Mutating a nanobody against a parvulin-like PPIase

Target, parvulin-like PPIase: MADKIKASHILIATADGERSRSQLSAEDAEAKIKELKEELDNGADFGELAKANSDCPSGADGGDLGFFGPNDMVPSFGAAAFKLEKGEASDVVKTSFGFHLILRTG

Starting nanobody, numbered sequentially rather than by an antibody scheme: QVQLVETGGGLVQPGGSLRLSCTASGFDLNFNVMTWYRQAPGKQRELVAVIFISSGRTNYTDSVRGRFTISRDNTKNMVYLQMNSLKPEDTAVYYCNVELGPSWGQGTQVTVSS

In silico complex, binder last:
Amino acid sequence: MADKIKASHILIATADGERSRSQLSAEDAEAKIKELKEELDNGADFGELAKANSDCPSGADGGDLGFFGPNDMVPSFGAAAFKLEKGEASDVVKTSFGFHLILRTG
Amino acid sequence: QVQLVETGGGLVQPGGSLRLSCTASGFDLNFNVMTWYRQAPGKQRELVAVIFISSGRTNYTDSVRGRFTISRDNTKNMVYLQMNSLKPEDTAVYYCNVELGPSWGQGTQVTVSS
């Protein structure tokens, strides 16, 4: 049983999201993250997308969150991240922060 | 259940120093990204400092660069914010945070006043 995984993420924050400084509506944020998912599916580098687009401080480091346990993050993020196999990227994940893409790296 | 606890605040004169501490309850502080934020009365919370454990990089908002230092004590599972050359504009409640982690704690009040 894995106690921790390593993952990277991209957040597109909504205006009403936790700790947000974004002005995007939920609709606009969702459209943006879906655009990023399409770019990722077409071969874009996850880390570069995170640096260019993510609303989280980790974006500057390619979205890298390091290792975390199943209960260390907000529940919806943790649940989605722990379903991933190493090397797998998620579909769009909604949390109280906004919309994410997640890449499991360890 | 999981929470971050900030300590070390207080009243200090301009030019003084304080060291803030951040401890975790219910989880390990081995995340790659640890941050300090602050919130002055009537303002939004703003990022103050970030440390990226895997690379060792740090970054700071411009108004504190050169005066504040974020650091990690791996042996104590603690994160610090050393604040030197404090100014009245630094008066705020300071919060530590892990990205996507627990909600804001109570924070620790820093007041810089003559």

All structures here were computed, and each change in binding reflects how a predictive model scored the variant's interface, not a measurement.

The first variant combined N30D and F31L in CDR1 and was superior to the starting sequence by the score. N30 had only grazed target K4 and F67, whereas D30 formed a salt bridge with K4 and lay against F67, with a backbone hydrogen bond to it. L31 gave up the phenylalanine's packing against target F68 and D72 for light contacts. The new charge pair was a plausible source of the gain, though neither mutation was tested alone. This variant became the parent sequence.

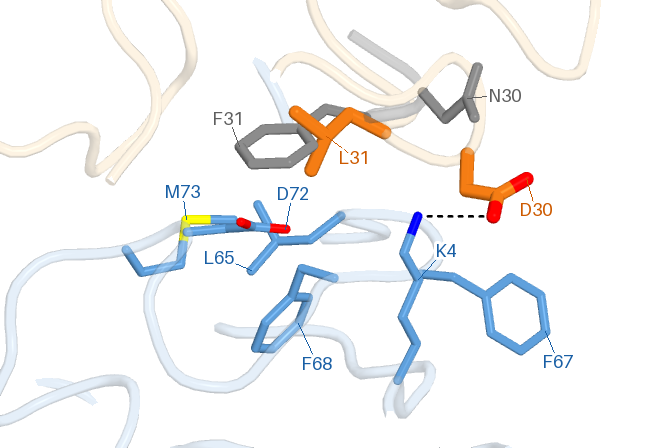
N30D and F31L near target K4, F67, F68 and D72, with old side chains in gray, new ones in orange and target residues in blue. The close-ups each come from a single predicted structure, whose polar contacts are dashed; a bond that most other predictions lack is treated as absent in the text.

L31F in CDR1 with E99N in CDR3 was far less likely to bind, by the model, which could not place the variant with confidence. In the parent sequence, E99 had hydrogen-bonded to target H9 and S58 and rested against C56 and L65. Since the starting design had accommodated F31, suspicion fell on the shorter, uncharged N99, without proof.

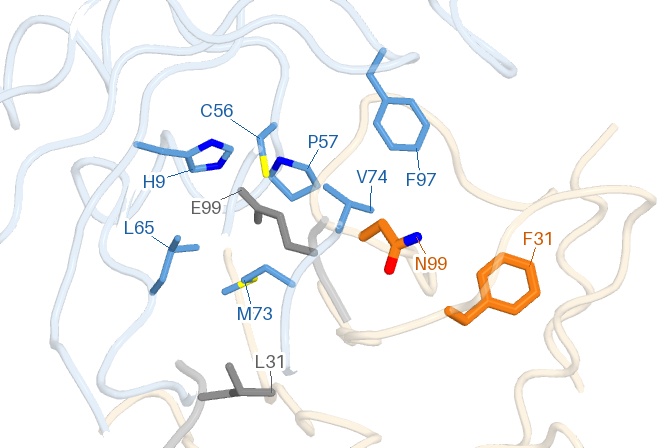
E99N and L31F with target H9, C56, P57, L65 and M73.

F52L in CDR2 was superior by the score. Leucine covered target P57 and D61, as phenylalanine had. Nearby, binder V50 came to rest on P57, and binder Y37 met target R19, although binder N97 lost its hydrogen bond to R19. The smaller hydrophobic side chain may have let the surfaces settle together better. L52 was carried forward.

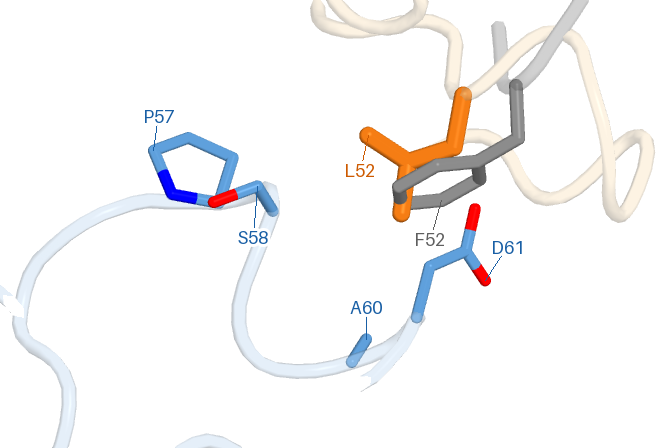
F52L beside target P57, S58, A60 and D61.

Changing the same position again, L52S, gave a variant inferior to the parent sequence by the score. Serine hydrogen-bonded to target D61 but no longer covered P57, and binder S54 lost its own bond to D61. Taken with the previous variant, this suggested a preference for a medium-sized nonpolar side chain over either a ring or a small polar group.

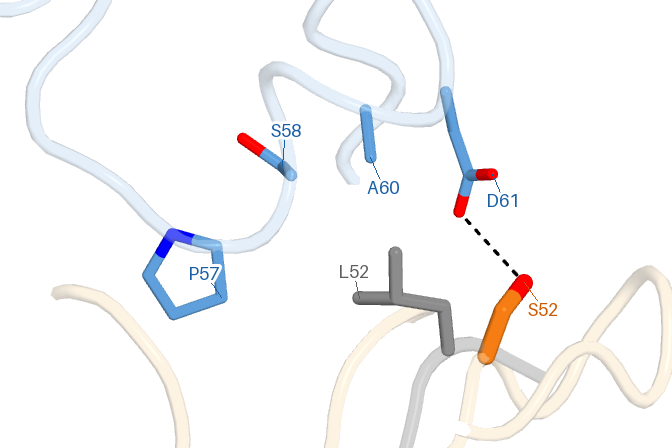
L52S beside target P57, S58, A60 and D61.

The CDR1 pair D30F and V33L was far inferior by the score. F30 kept the backbone bond to target F67 and leaned against K4, but could not form the salt bridge. V33 had sat against target S58, which the longer leucine only brushed. Lost charge pairing or a poor fit at position 33 could each have contributed.

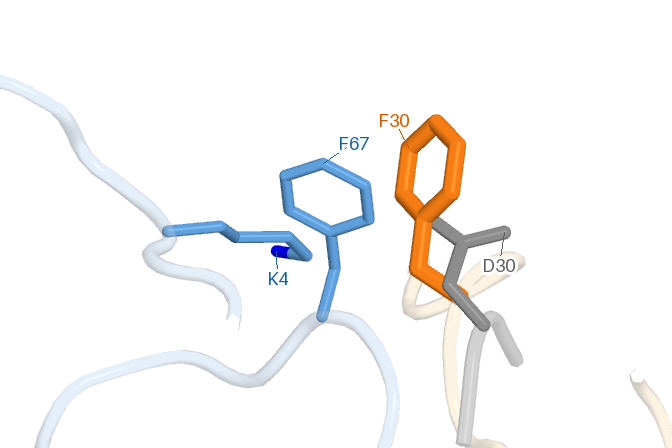
D30F with target K4 and F67.

S54R in CDR2 left the score about level, and S54 was retained. Serine had hydrogen-bonded to target D61. Arginine bonded to that residue's backbone and reached target D64 for a salt bridge, while binder R57 lost a bond to the backbone of target A60. An added charge pair on this acidic patch brought no net predicted benefit.

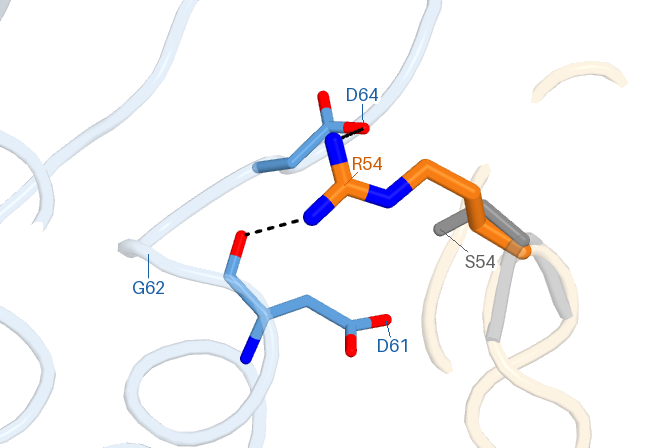
S54R near target D61, G62 and D64.

With P102A in CDR3, the nanobody was more likely to bind, by the model. Proline had lain against target M73 and V74. Alanine kept the M73 contact and added a backbone hydrogen bond with target D72, perhaps because it has the amide hydrogen that proline lacks. Binder Y37 also gained a hydrogen bond to target R19. This variant became the parent sequence.

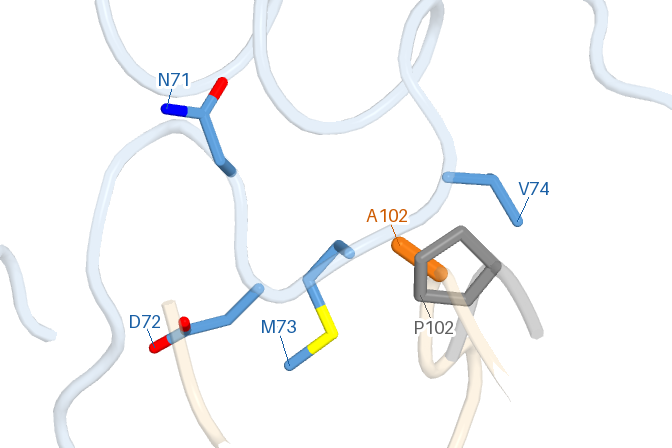
P102A alongside target N71, D72, M73 and V74.

S55Y and R57L, both in CDR2, made binding far less likely, by the model, and no reliable complex emerged. S55 had hydrogen-bonded to target D61, and R57 had formed a salt bridge with it. The variant replaced two polar partners of that aspartate with a bulky ring and a hydrophobic chain, and their effects could not be separated.

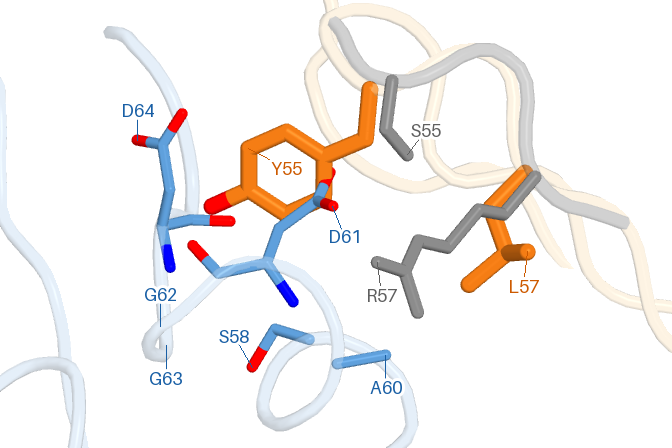
S55Y and R57L laid onto the parent's pose, near target S58, A60, D61 and D64.

Next came F27W in CDR1 with E99L in CDR3, a variant far inferior by the score. F27 had barely reached target K4, and W27 found no lasting contact. L99 touched target C56 and P57 but could not replace the glutamate's hydrogen bonds to H9 and S58, which made it the likelier cause.

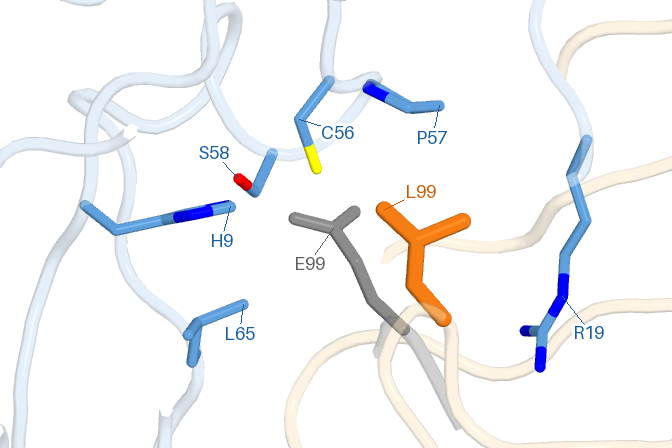
E99L among target H9, R19, C56, P57, S58 and L65.

D30E in CDR1 with G101D in CDR3 was about as likely to bind as the parent sequence, by the model, and was not kept. E30 preserved the salt bridge to target K4 and the contacts with F67, so either acid seemed to serve. D101 bonded through its backbone to target R19, where glycine had only skimmed target D72 to V74, but binder V2 and A102 lost their bonds to D72.

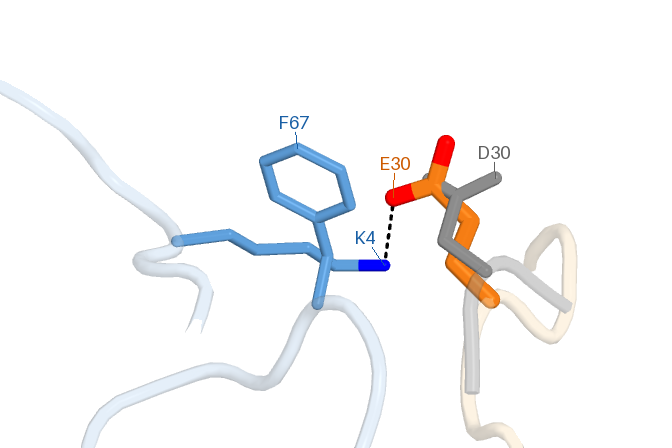
D30E with target K4 and F67.

By the score, S54A in CDR2 with G101F in CDR3 was inferior. Alanine dropped the serine's hydrogen bond to target D61. F101 added packing against target D72 and M73 and a backbone bond to R19, yet binder E99 lost its bonds to target H9 and the S58 backbone. The ring may have gained contact at the cost of disturbing its CDR3 neighbor, though S54A could also have mattered.

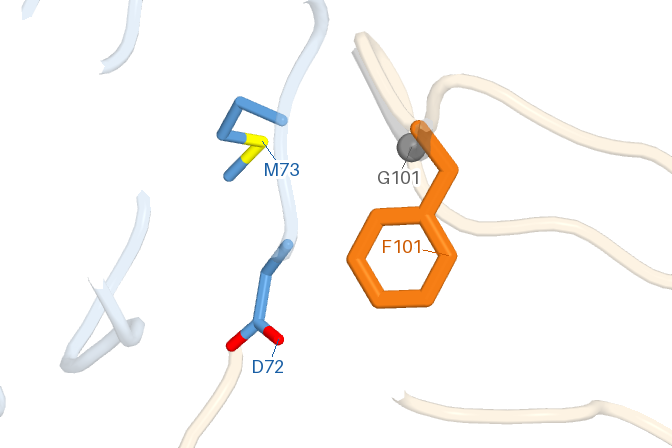
G101F beside target D72 and M73.

D28N in CDR1 with S55D in CDR2 was less likely to bind, by the model. Position 28 stayed at the fringe of target K4 with either residue. D55, however, put a negative charge next to target D61 in place of a hydrogen bond, and binder L52 lost contact with target P57 and D61. Repulsion between the two acids was the most natural reading.

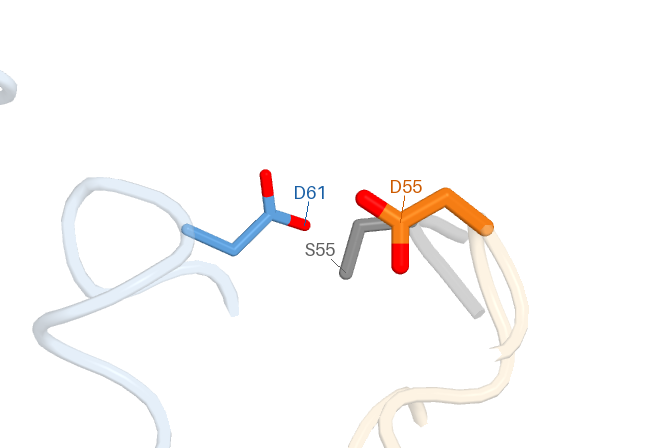
S55D next to target D61.

D28Y alone made no real difference to the score, and D28 stayed. The aspartate had been only loosely in touch with target K4, and tyrosine made no consistent contact. In this background, the side chain appeared to contribute little.

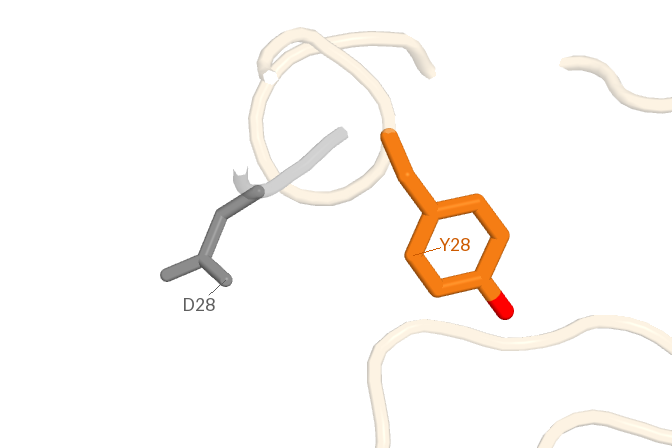
D28Y with the old binder laid onto the new pose, and no target residue near enough to draw.

F27P in CDR1 with S54W in CDR2 was far inferior by the score, and its placement on the target was uncertain. F27 had made little contact, but proline could have altered the loop's shape. Tryptophan removed the serine's bond to target D61 and added a rigid bulk that might fit worse than the flexible arginine tolerated earlier. Neither explanation was isolated.

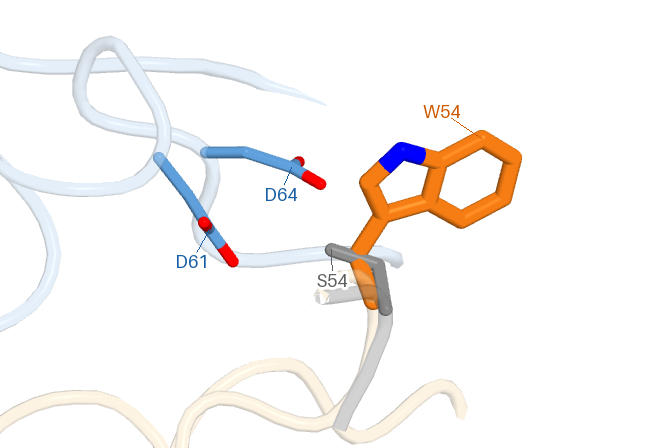
S54W laid onto the parent's pose, near target D61 and D64.

R57G in CDR2 with A102L in CDR3 was more likely to bind, by the model. Glycine gave up the arginine's salt bridge to target D61 and its contact with A60, showing that these were dispensable here. L102 traded the alanine's contacts with target D72 and M73 for packing against E18, V74 and F97. Binder Q1 and V2 also formed new backbone bonds along target N71 to M73. The added hydrophobic contact may have driven the gain, but the mutations were only tested together. Both entered the parent sequence.

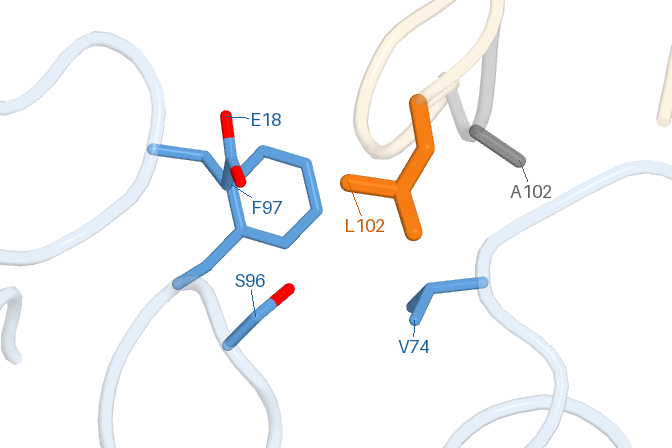
A102L with target E18, V74, S96 and F97, the old binder laid onto the new pose.

S55A in CDR2 with L102I in CDR3 was far less likely to bind, by the model, and yielded no trustworthy arrangement. Alanine removed the hydroxyl that had bonded to target D61, while isoleucine, branching closer to the backbone, may have fitted target V74 and F97 less well. Every variant that replaced S55 had fared worse, though each carried a second mutation.

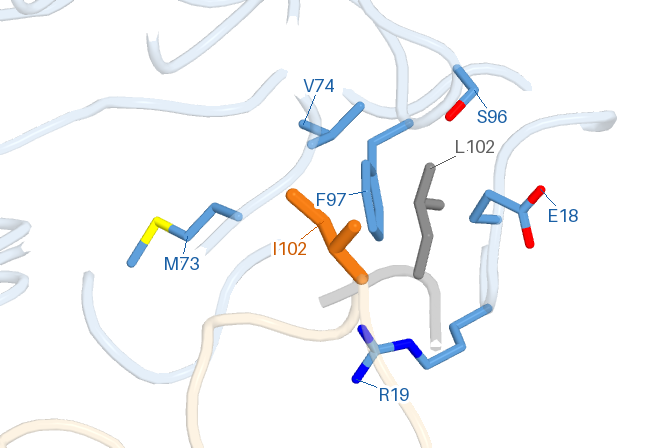
L102I laid onto the parent's pose, near target E18, M73, V74 and F97.

E99L was then made alone and was far inferior by the score. As before, leucine touched target C56 and P57 and lost the hydrogen bonds to H9 and S58. Binder Q1 and V2 also lost backbone bonds to the target. This mutation was thus sufficient for a large drop, probably because the site needs hydrogen-bond acceptors at a glutamate's reach.

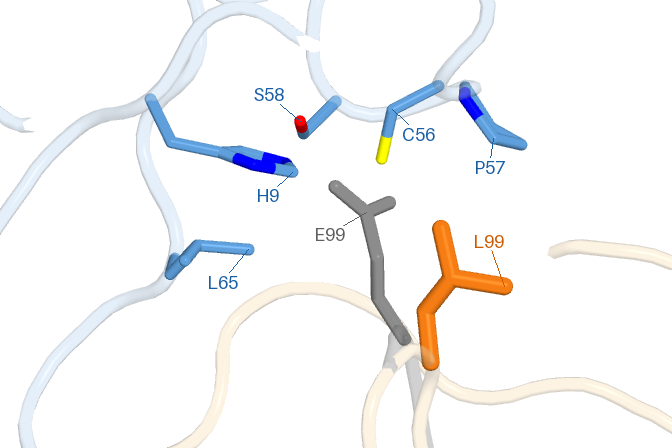
E99L among target H9, C56, P57, S58 and L65.

L100V in CDR3 made the nanobody far less likely to bind, by the model. Leucine had filled a pocket lined by target H9, M73, F77, F97 and H100. Valine kept the backbone bond to target V74 and touched L65, F77 and F97, but lost M73 and both histidines. It seemed too short for the pocket, and new CDR1 contacts with target F67 and D72 did not compensate.

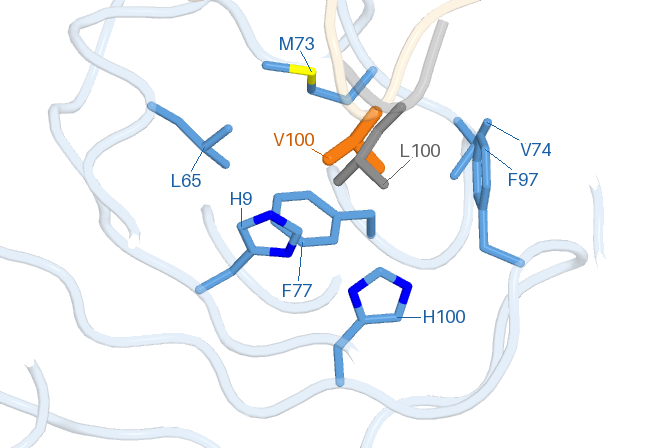
L100V among target H9, L65, M73, V74, F77, F97 and H100.

L100I was also far inferior by the score. Isoleucine touched the same pocket residues as leucine and kept the bond to target V74, so the local contacts did not explain the drop. Binder Q1 and V2 did lose backbone bonds along target N71 to M73. Valine and isoleucine both branch at the beta carbon, which may have shifted how the loop sat.

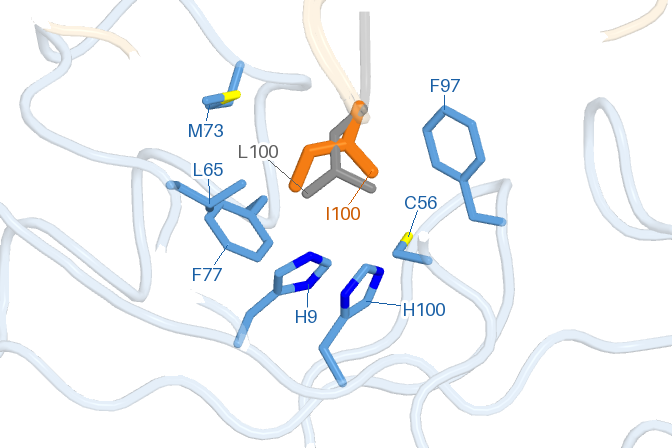
L100I among target H9, M73, F77, F97 and H100.

The best design overall was the parent sequence established by R57G and A102L. It differed from the start by N30D, F31L, F52L, R57G and P102L, was far superior by the score, and had a confidently predicted interface.

Final nanobody: QVQLVETGGGLVQPGGSLRLSCTASGFDLDLNVMTWYRQAPGKQRELVAVILISSGGTNYTDSVRGRFTISRDNTKNMVYLQMNSLKPEDTAVYYCNVELGLSWGQGTQVTVSS

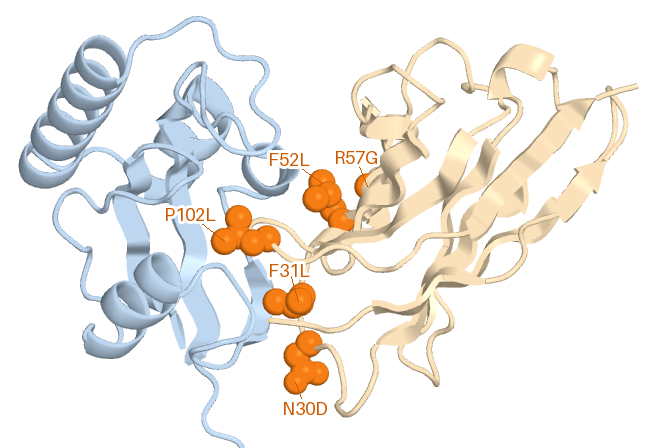
The final complex, with the target in pale blue, the binder in pale orange and side chains that differ from the start as orange spheres.

For this target, the predictions favored above all two adjacent CDR3 residues: glutamate at binder position 99, hydrogen-bonding to target H9 and S58, and leucine at 100, filling the pocket around target M73, F77 and F97. Around that core they favored an acid at binder position 30 facing target K4, a medium-sized hydrophobe at 52 near target P57 and D61, and leucine at 102 against target V74 and F97. Serine at binder position 55 suited target D61, although the evidence for positions 30, 55 and leucine 102 came from paired mutations. Binder N32, Y37 and W104 also held the modelled interface, the first at target D61 to L65 and the others at R19, but were never varied.

The predictions disfavored a hydrophobe in place of binder E99, beta-branched residues at 100 and serine at 52. Less certainly, they argued against an acid or a bulky aromatic beside target D61. Additional contacts were no guarantee of better predicted binding, and keeping the hydrogen bonds and pocket fit of the CDR3 core mattered more.